Biochemist: The target is a phage integrase SAM-like domain-containing protein from the Terrabacteria group, possibly just one domain of it, and the binder is a 92-residue minibinder.

Target sequence: MARKKKSELLLVDYFEEWIETYKVGAIREITLSKYYVTLQRLIEIVPKLKLGDLDRRTYQKIINEYAKTHEKQTTQDFHHQVKGAILDAVDDGLLQMNPTRKVTIKGKEPREKKIKFLSVEELKRLVGTMECK

Starting binder sequence: MSEEEEIDLIIEELRGKMEAMLREARKSKHVKRDVLFILAEYGMFFFKVFKLMPDDKLDEKISKMSIDALKKYGFDEYVPTMKKIIEEVLNQ

The predicted pose of the binder on its target:
């Protein structure tokens, strides 16, 4: 890790570097891709948050913001991935305390009935929801 | 219009969306990040489709479309990664 003041390191840059260090080559590619989705969502929510400014209150706000547009289980998965990086940040001395402790996971209820098999009409609708930024 | 023809039109809509995202990734200051996000979004989509609408011909068409799109926009270096994602999704 380049010699940088801890107070200057962004959370999103740390998370990206953490993925590259610990996950690339260590897990299935589809699982790895989910970490990059998590990274993108983290960038959207707190692009300029310094790692050293991350505390329990700020972390809870990140989770609350994510939960506005995601189901509870998806939010729990997002939290799990970010927590893994933060625990390593604590172990590496980049943080003194784990700010992800005792987080409250909110989130939309899952749709009770997943589409068991897709019709052609349902496939068309699903394609229509694909992001095209 | 037959069901197969309707599916082909849907695949072309999907291709158009993927290509639009790849075009924007080509211009991005964060090319690697943007391309990896695209691979992840399409990989998760393929996972859903392959599981919920199993059809070897459909799976092959969608898989080929994604690889062709990457090559078309100069992202050949990401083709092995996308192929691995597709393989993992198929062997799920």
């Amino acid at each position: 890790m380049a010699r940088k003041k801890k107070s200057e390191l962004l959370l999103v840059d740390y998370f990206e570097e953490w993925i590259e260090t610990y996950k690339v080559g260590a897990i299935r590619e589809i699982t790895l891709s989910k970490y990059y989705v998590t990274l993108q969502r983290l960038i959207e929510i707190v692009p300029k948050l310094k790692l050293g400014d991350l505390d329990r209150r700020t972390y809870q706000k990140i989770i609350n913001e994510y939960a506005k547009t995601h189901e509870k289980q998806t939010t729990q998965d997002f939290h799990h991935q970010v927590k893994g990086a933060i625990l390593d940040a604590v172990d590496d001395g980049l943080l003194q305390m784990n700010p992800t402790r005792k987080v409250t996971i909110k989130g939309k209820e899952p749709r009770e009935k997943k589409i068991k098999f897709l019709s052609v009409e349902e496939l068309k609708r699903l394609v229509g929801t694909m992001e095209c930024k | 219009m037959s069901e197969e023809e309707e599916i082909d039109l849907i695949i072309e809509e999907l291709r158009g969306k993927m290509e639009a995202m790849l075009r924007e990734a080509r211009k991005s200051k964060h090319v690697k990040r943007d391309v990896l996000f695209i691979l992840a979004e399409y990989g998760m989509f393929f996972f859903k489709v392959f599981k919920l609408m199993p059809d070897d011909k459909l799976d092959e068409k969608i898989s080929k479309m994604s690889i062709d799109a990457l090559k078309k926009y100069g992202f050949d270096e990401y083709v092995p990664t996308m192929k691995k994602i597709i393989e993992e999704v198929l062997n799920q």

What does the site look like?

Structural biologist: It has two parts. One is a mostly helical surface running from target Glu16 to Ile43. The other, from target Ile115 to Lys133, is a helix with hydrophobic side chains and the loops on either side. All the structures and binding effects I describe are computed predictions, not laboratory measurements.

Biochemist: We take the starting binder as the working design. If it carries the swap leucine 52 to glycine, does binding get stronger?

Structural biologist: No, it is predicted to weaken instead. Binder Leu52, at the end of helix 2, rests against target Leu118, and their backbones share a hydrogen bond. The mutant cannot be placed reliably, so I can only infer that losing the side chain or loosening the backbone costs this design something. Leucine stays.

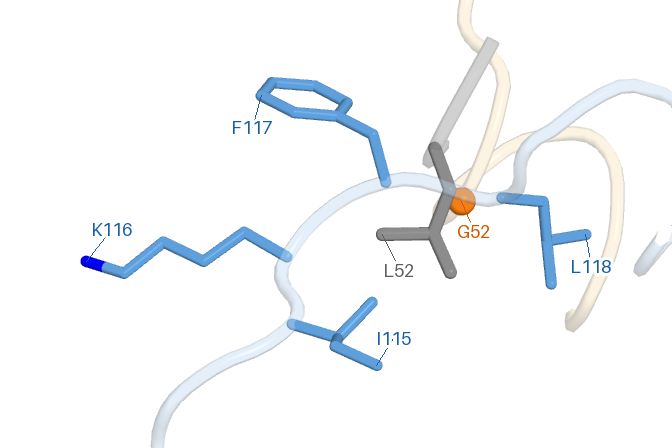
Leucine 52 to glycine beside target Lys116, Phe117 and Leu118, with the old side chain in gray, the new residue in orange and the target's residues in blue. The close-ups each come from a single predicted structure, whose polar contacts are dashed; the text counts only contacts that most of the models share.

Biochemist: Suppose I say that leucine 36 to methionine impairs recognition of the target. True?

Structural biologist: Not true; predicted recognition improves greatly. Leu36, in binder helix 2, touches target Tyr36, and methionine keeps that contact while reaching target Ser33. Binder Arg33 also picks up target Leu39, and binder Met44 meets target Lys34. A longer, unbranched side chain may let the helix settle more snugly. This mutant becomes the working design.

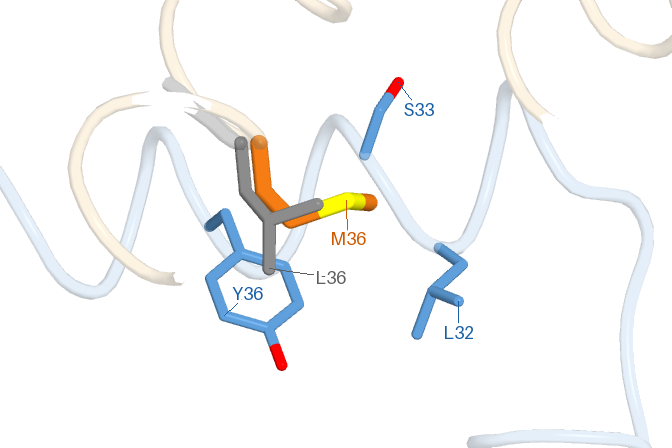
Leucine 36 to methionine, with target Leu32, Ser33 and Tyr36.

Biochemist: With Met36 in the binder, does the leucine 52 to glycine mutant bind more weakly or more strongly?

Structural biologist: More weakly, by the prediction. Here the leucine lies against target Lys116, Phe117 and Leu118. Glycine retains the backbone hydrogen bond to target Leu118 but gives up that packing, which probably explains the loss. The swap is not kept.

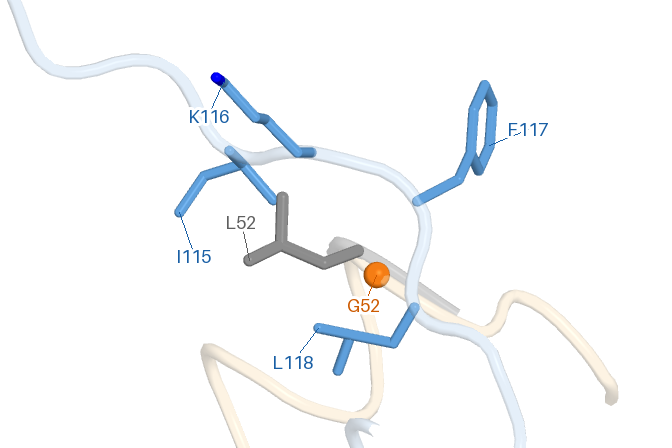
Leucine 52 to glycine, alongside target Ile115 through Leu118.

Biochemist: What does lysine 32 to tyrosine do to the strength of the complex?

Structural biologist: It weakens the modelled complex. Lys32, in binder helix 2, forms a salt bridge with target Glu20. The uncharged tyrosine leans on target Tyr36 instead, and binder Arg33 loses its bridge to target Asp13. The ring contact seems a poor trade for charge pairing, so lysine stays.

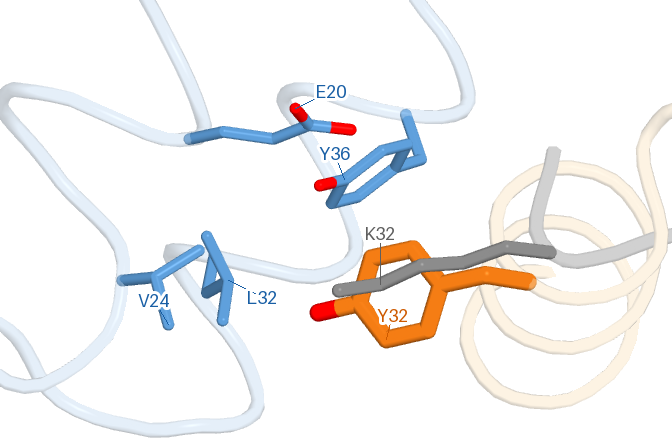
Lysine 32 to tyrosine, near target Glu20 and Tyr36.

Biochemist: Is methionine 53 to tyrosine favourable or unfavourable for binding?

Structural biologist: Unfavourable, as computed. Binder Met53, in the loop after helix 2, nestles against target Leu118, Val120 and Leu123. Tyrosine touches those and Ser119 too, but binder Leu14 loses target Met130 and binder Leu52 loses target Phe117. Despite some gains elsewhere, the rigid ring may fit less comfortably than flexible methionine, which we keep.

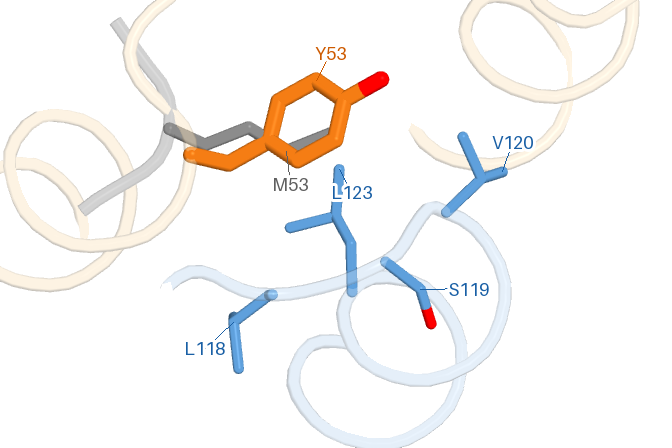
Methionine 53 to tyrosine, with target Leu118, Ser119, Val120 and Leu123.

Biochemist: If the binder carries glutamate 88 to tyrosine, does it bind more tightly?

Structural biologist: No, predicted binding is far weaker. Glu88, in binder helix 4, lies against target Arg28 and Glu29 and hydrogen bonds to the backbone of target Glu29 and Ile30. A carboxylate suits the exposed backbone amides at the start of a helix, and tyrosine probably cannot replace it. No dependable pose emerges for the mutant, and glutamate remains.

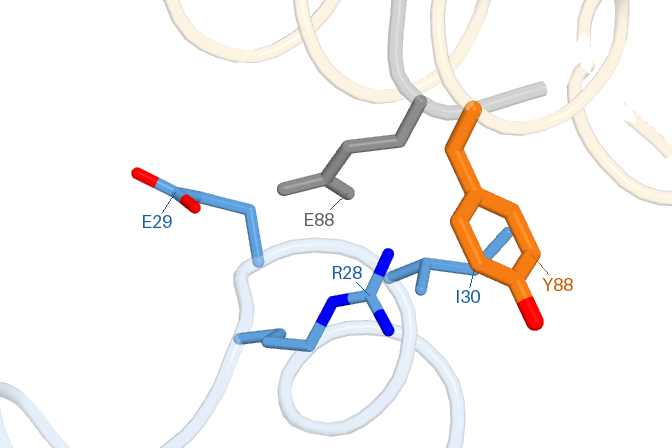
Glutamate 88 to tyrosine, beside target Arg28, Glu29 and Ile30.

Biochemist: Alanine 40 to glycine impairs recognition: true or not?

Structural biologist: Not true; recognition is predicted to improve by a large margin. Ala40, in binder helix 2, presses on target Ser33, whereas glycine only grazes target Ser33 and Val37. Next door, binder Glu41 gains contact with target Val37 and a salt bridge with target Arg41, while binder Glu88 now rests on target Ile30. Glycine usually costs helix stability, but removing the methyl group may allow a closer approach. The working design now carries Met36 and Gly40.

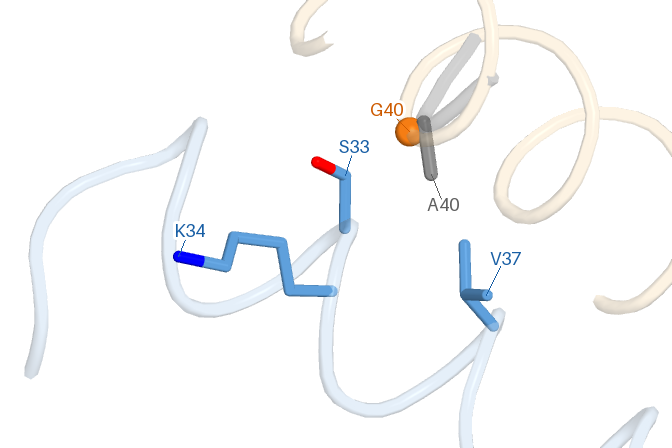
Alanine 40 to glycine, facing target Ser33, Lys34 and Val37.

Biochemist: On that background, is the leucine 52 to glycine mutant a weaker or a stronger binder?

Structural biologist: Probably neither; the predictions are roughly equal. Packing against target Lys116 and Leu118 disappears, while the backbone hydrogen bond to Leu118 survives. Perhaps a better fit around binder Gly40 makes this side chain less important. The working design keeps Leu52.

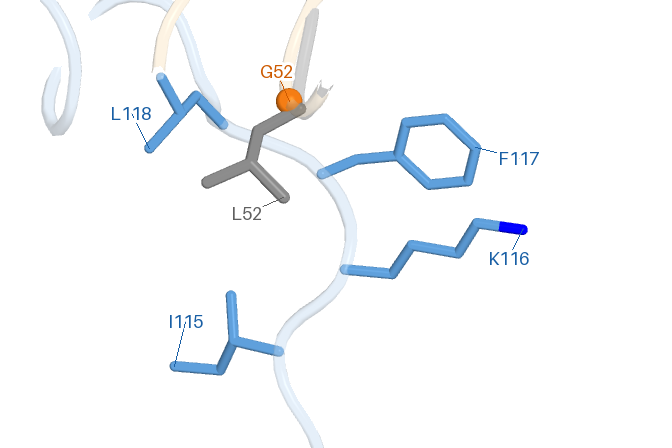
Leucine 52 to glycine, with target Lys116, Phe117 and Leu118.

Biochemist: How does methionine 44 to glutamine affect the strength of the complex?

Structural biologist: Nothing notable is predicted. Either side chain reaches from binder helix 2 to target Lys34. Glutamine is polar but similar in length, which seems sufficient beside a lysine. The swap is not carried forward.

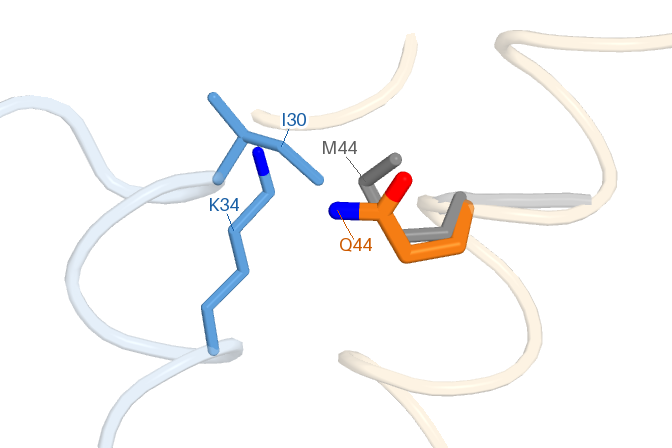
Methionine 44 to glutamine, near target Ile30 and Lys34.

Biochemist: Would you call isoleucine 10 to valine favourable or unfavourable?

Structural biologist: Neither; it looks neutral in the prediction. Ile10, in binder helix 1, sits against target Leu123, Lys124 and Val127. Valine is one carbon smaller but similarly branched and reaches the same residues, so that carbon appears dispensable. We retain isoleucine.

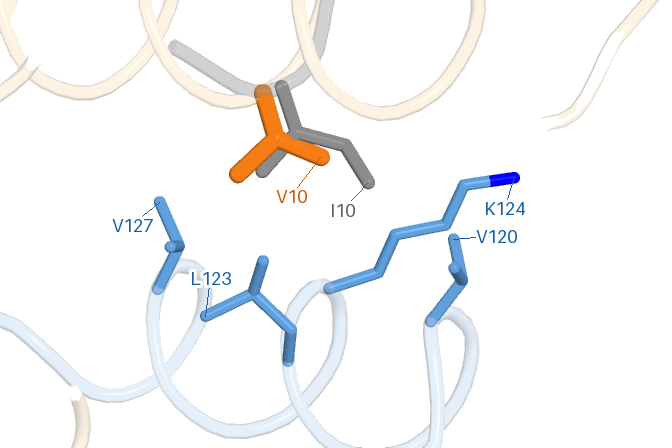
Isoleucine 10 to valine, with target Leu123, Lys124 and Val127.

Biochemist: Does binding get stronger with leucine 52 to serine?

Structural biologist: No, it is expected to stay about the same. Serine preserves the backbone hydrogen bond and contact with target Leu118, and replaces leucine's packing on target Lys116 with a hydrogen bond to its backbone. As with glycine on this background, keeping the backbone pairing may be enough. The working design is unchanged.

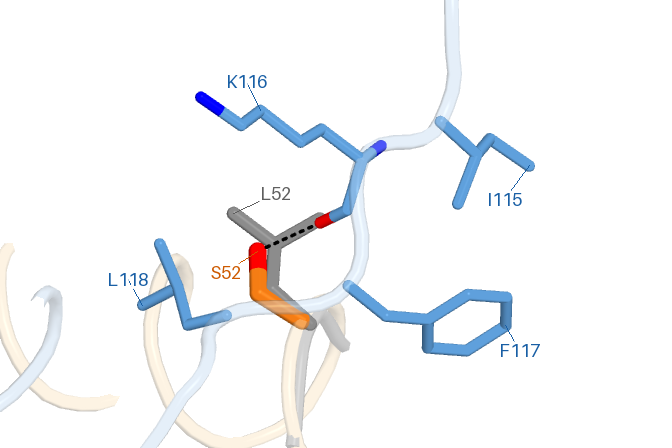
Leucine 52 to serine, beside target Lys116, Phe117 and Leu118.

Biochemist: Is it true that methionine 21 to leucine impairs recognition?

Structural biologist: Not true; modelled recognition holds steady. Met21, in binder helix 1, contacts target Glu131 and Cys132, while leucine contacts target Cys132 and Lys133. This terminal loop seems to accommodate either hydrophobic shape, and methionine stays.

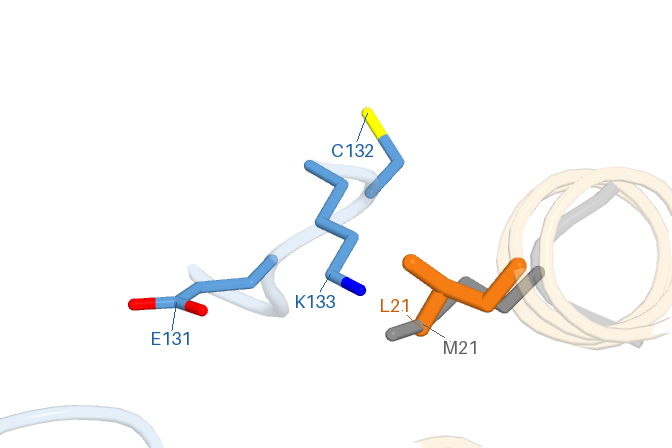
Methionine 21 to leucine, with target Glu131, Cys132 and Lys133.

Biochemist: Does the isoleucine 10 to phenylalanine mutant bind more weakly than the working design, or more strongly?

Structural biologist: More weakly, the prediction suggests. The ring still touches target Leu123 and Val127 but loses Lys124. Binder Ile7 also leaves target Val120, and binder Lys17 loses its hydrogen bonds to the backbone of target Val127 and Gly128. Since valine is tolerated, I suspect the extra bulk disturbs how helix 1 sits. We drop the swap.

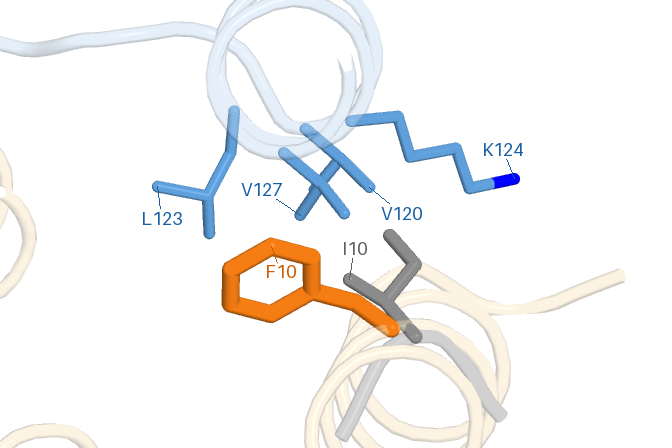
Isoleucine 10 to phenylalanine, among target Val120, Leu123, Lys124 and Val127.

Biochemist: What does glutamate 13 to phenylalanine do to the complex?

Structural biologist: Nothing notable to its computed strength. Both residues reach target Val127 from binder helix 1. Binder Lys17 again loses those hydrogen bonds, but salt bridges appear from binder Glu6 to target Lys124 and from binder Asp34 to target Lys133. Gains and losses may cancel, and glutamate stays.

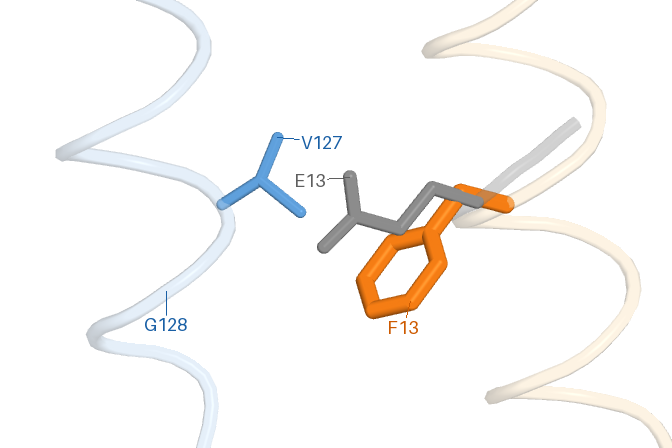
Glutamate 13 to phenylalanine, near target Val127 and Gly128.

Biochemist: And glutamate 13 to histidine, favourable or unfavourable?

Structural biologist: Neither; it is predicted to be neutral. Histidine also keeps the contact with target Val127. With an acid and two different rings faring alike, this binder position appears undemanding. The working design stands.

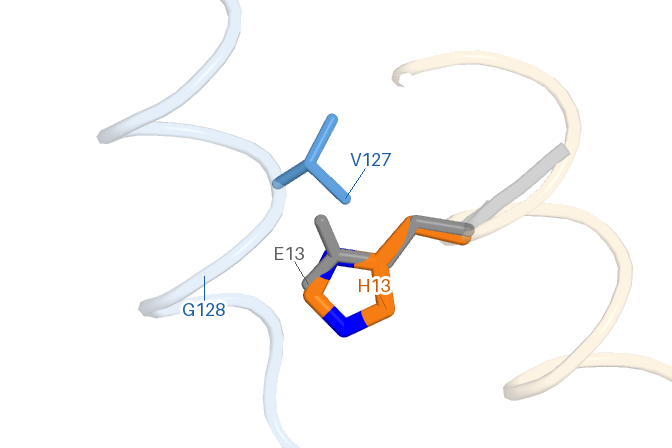
Glutamate 13 to histidine, near target Val127 and Gly128.

Biochemist: If the binder carries glycine 40 to isoleucine, does its binding get stronger?

Structural biologist: No, it is predicted to weaken sharply. Glycine just skims target Ser33 and Val37, and the mutant has no trustworthy placement from which to read new contacts. A branched side chain probably holds the two helices apart, so glycine remains.

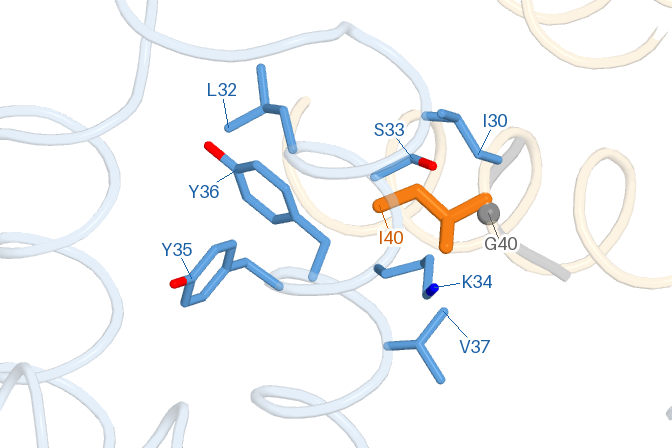
Glycine 40 to isoleucine, laid onto the earlier design's pose, with target residues including Ser33, Lys34 and Val37.

Biochemist: Glycine 40 to glutamine impairs recognition. True?

Structural biologist: True, and severely, in the prediction. Glycine's light contact with target Ser33 and Val37 again gives way to an uncertain pose. Glutamine is flexible and polar, unlike isoleucine, and even alanine trails glycine, so size is the likely common problem. We keep glycine.

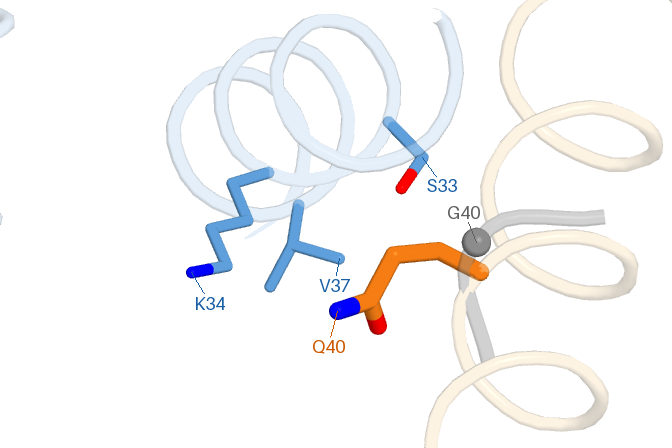
Glycine 40 to glutamine, with target Ser33, Lys34 and Val37.

Biochemist: Is the glutamine 92 to aspartate mutant weaker or stronger?

Structural biologist: Probably neither; computed binding is about equal. Gln92, the binder's last residue, only brushes target Arg28 and Ile30. Aspartate brushes that arginine without forming a salt bridge, so its charge apparently adds little. Glutamine stays.

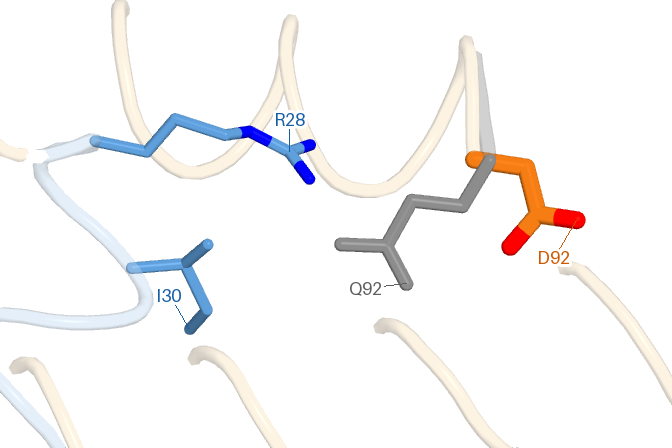
Glutamine 92 to aspartate, beside target Arg28 and Ile30.

Biochemist: What does glutamate 24 to glutamine do to binding strength?

Structural biologist: Nothing notable, as modelled. Glu24, in binder helix 1, rests against target Lys133, and glutamine makes only faint contact with it. There is no salt bridge to lose, which may be why removing the charge matters little. The swap is not adopted.

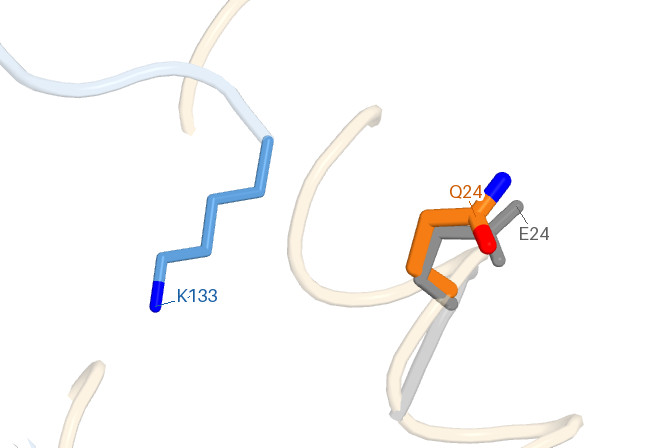
Glutamate 24 to glutamine, with target Lys133.

Biochemist: Which design comes out best overall?

Structural biologist: The one carrying leucine 36 to methionine and alanine 40 to glycine. It is predicted to bind far better than the starting binder, and its interface is modelled with confidence.

Final binder sequence: MSEEEEIDLIIEELRGKMEAMLREARKSKHVKRDVMFILGEYGMFFFKVFKLMPDDKLDEKISKMSIDALKKYGFDEYVPTMKKIIEEVLNQ

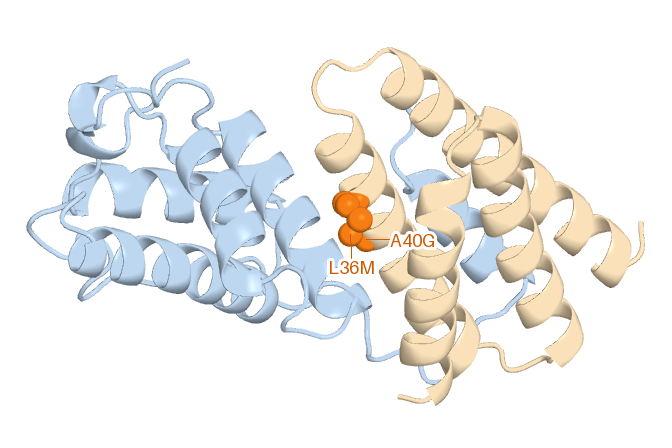
The whole final complex, with the target in pale blue, the binder in pale orange and the changed binder residues, Met36 and Gly40, as orange spheres.

Biochemist: So what does this target want from a binder?

Structural biologist: The predictions favour a close fit of binder helix 2 against the target helix bearing Ser33, Tyr36 and Val37, with glycine at binder position 40 and flexible methionine at 36. They also favour two charged anchors: binder Lys32 paired with target Glu20, and binder Glu88 on the backbone of target Glu29 and Ile30.

On the target's hydrophobic stretch from Leu118 to Val127, they favour methionine at binder position 53 and a compact branched residue, isoleucine or valine, at 10. Binder position 52 supplies a backbone hydrogen bond. Leucine is the safer choice there, although glycine and serine are tolerated once Gly40 is present. Binder positions 13, 21, 24, 44 and 92 are indifferent to the swaps considered.

For predicted binding, avoid phenylalanine at binder position 10, tyrosine at 32 or 53, and above all tyrosine at 88 or added bulk at 40.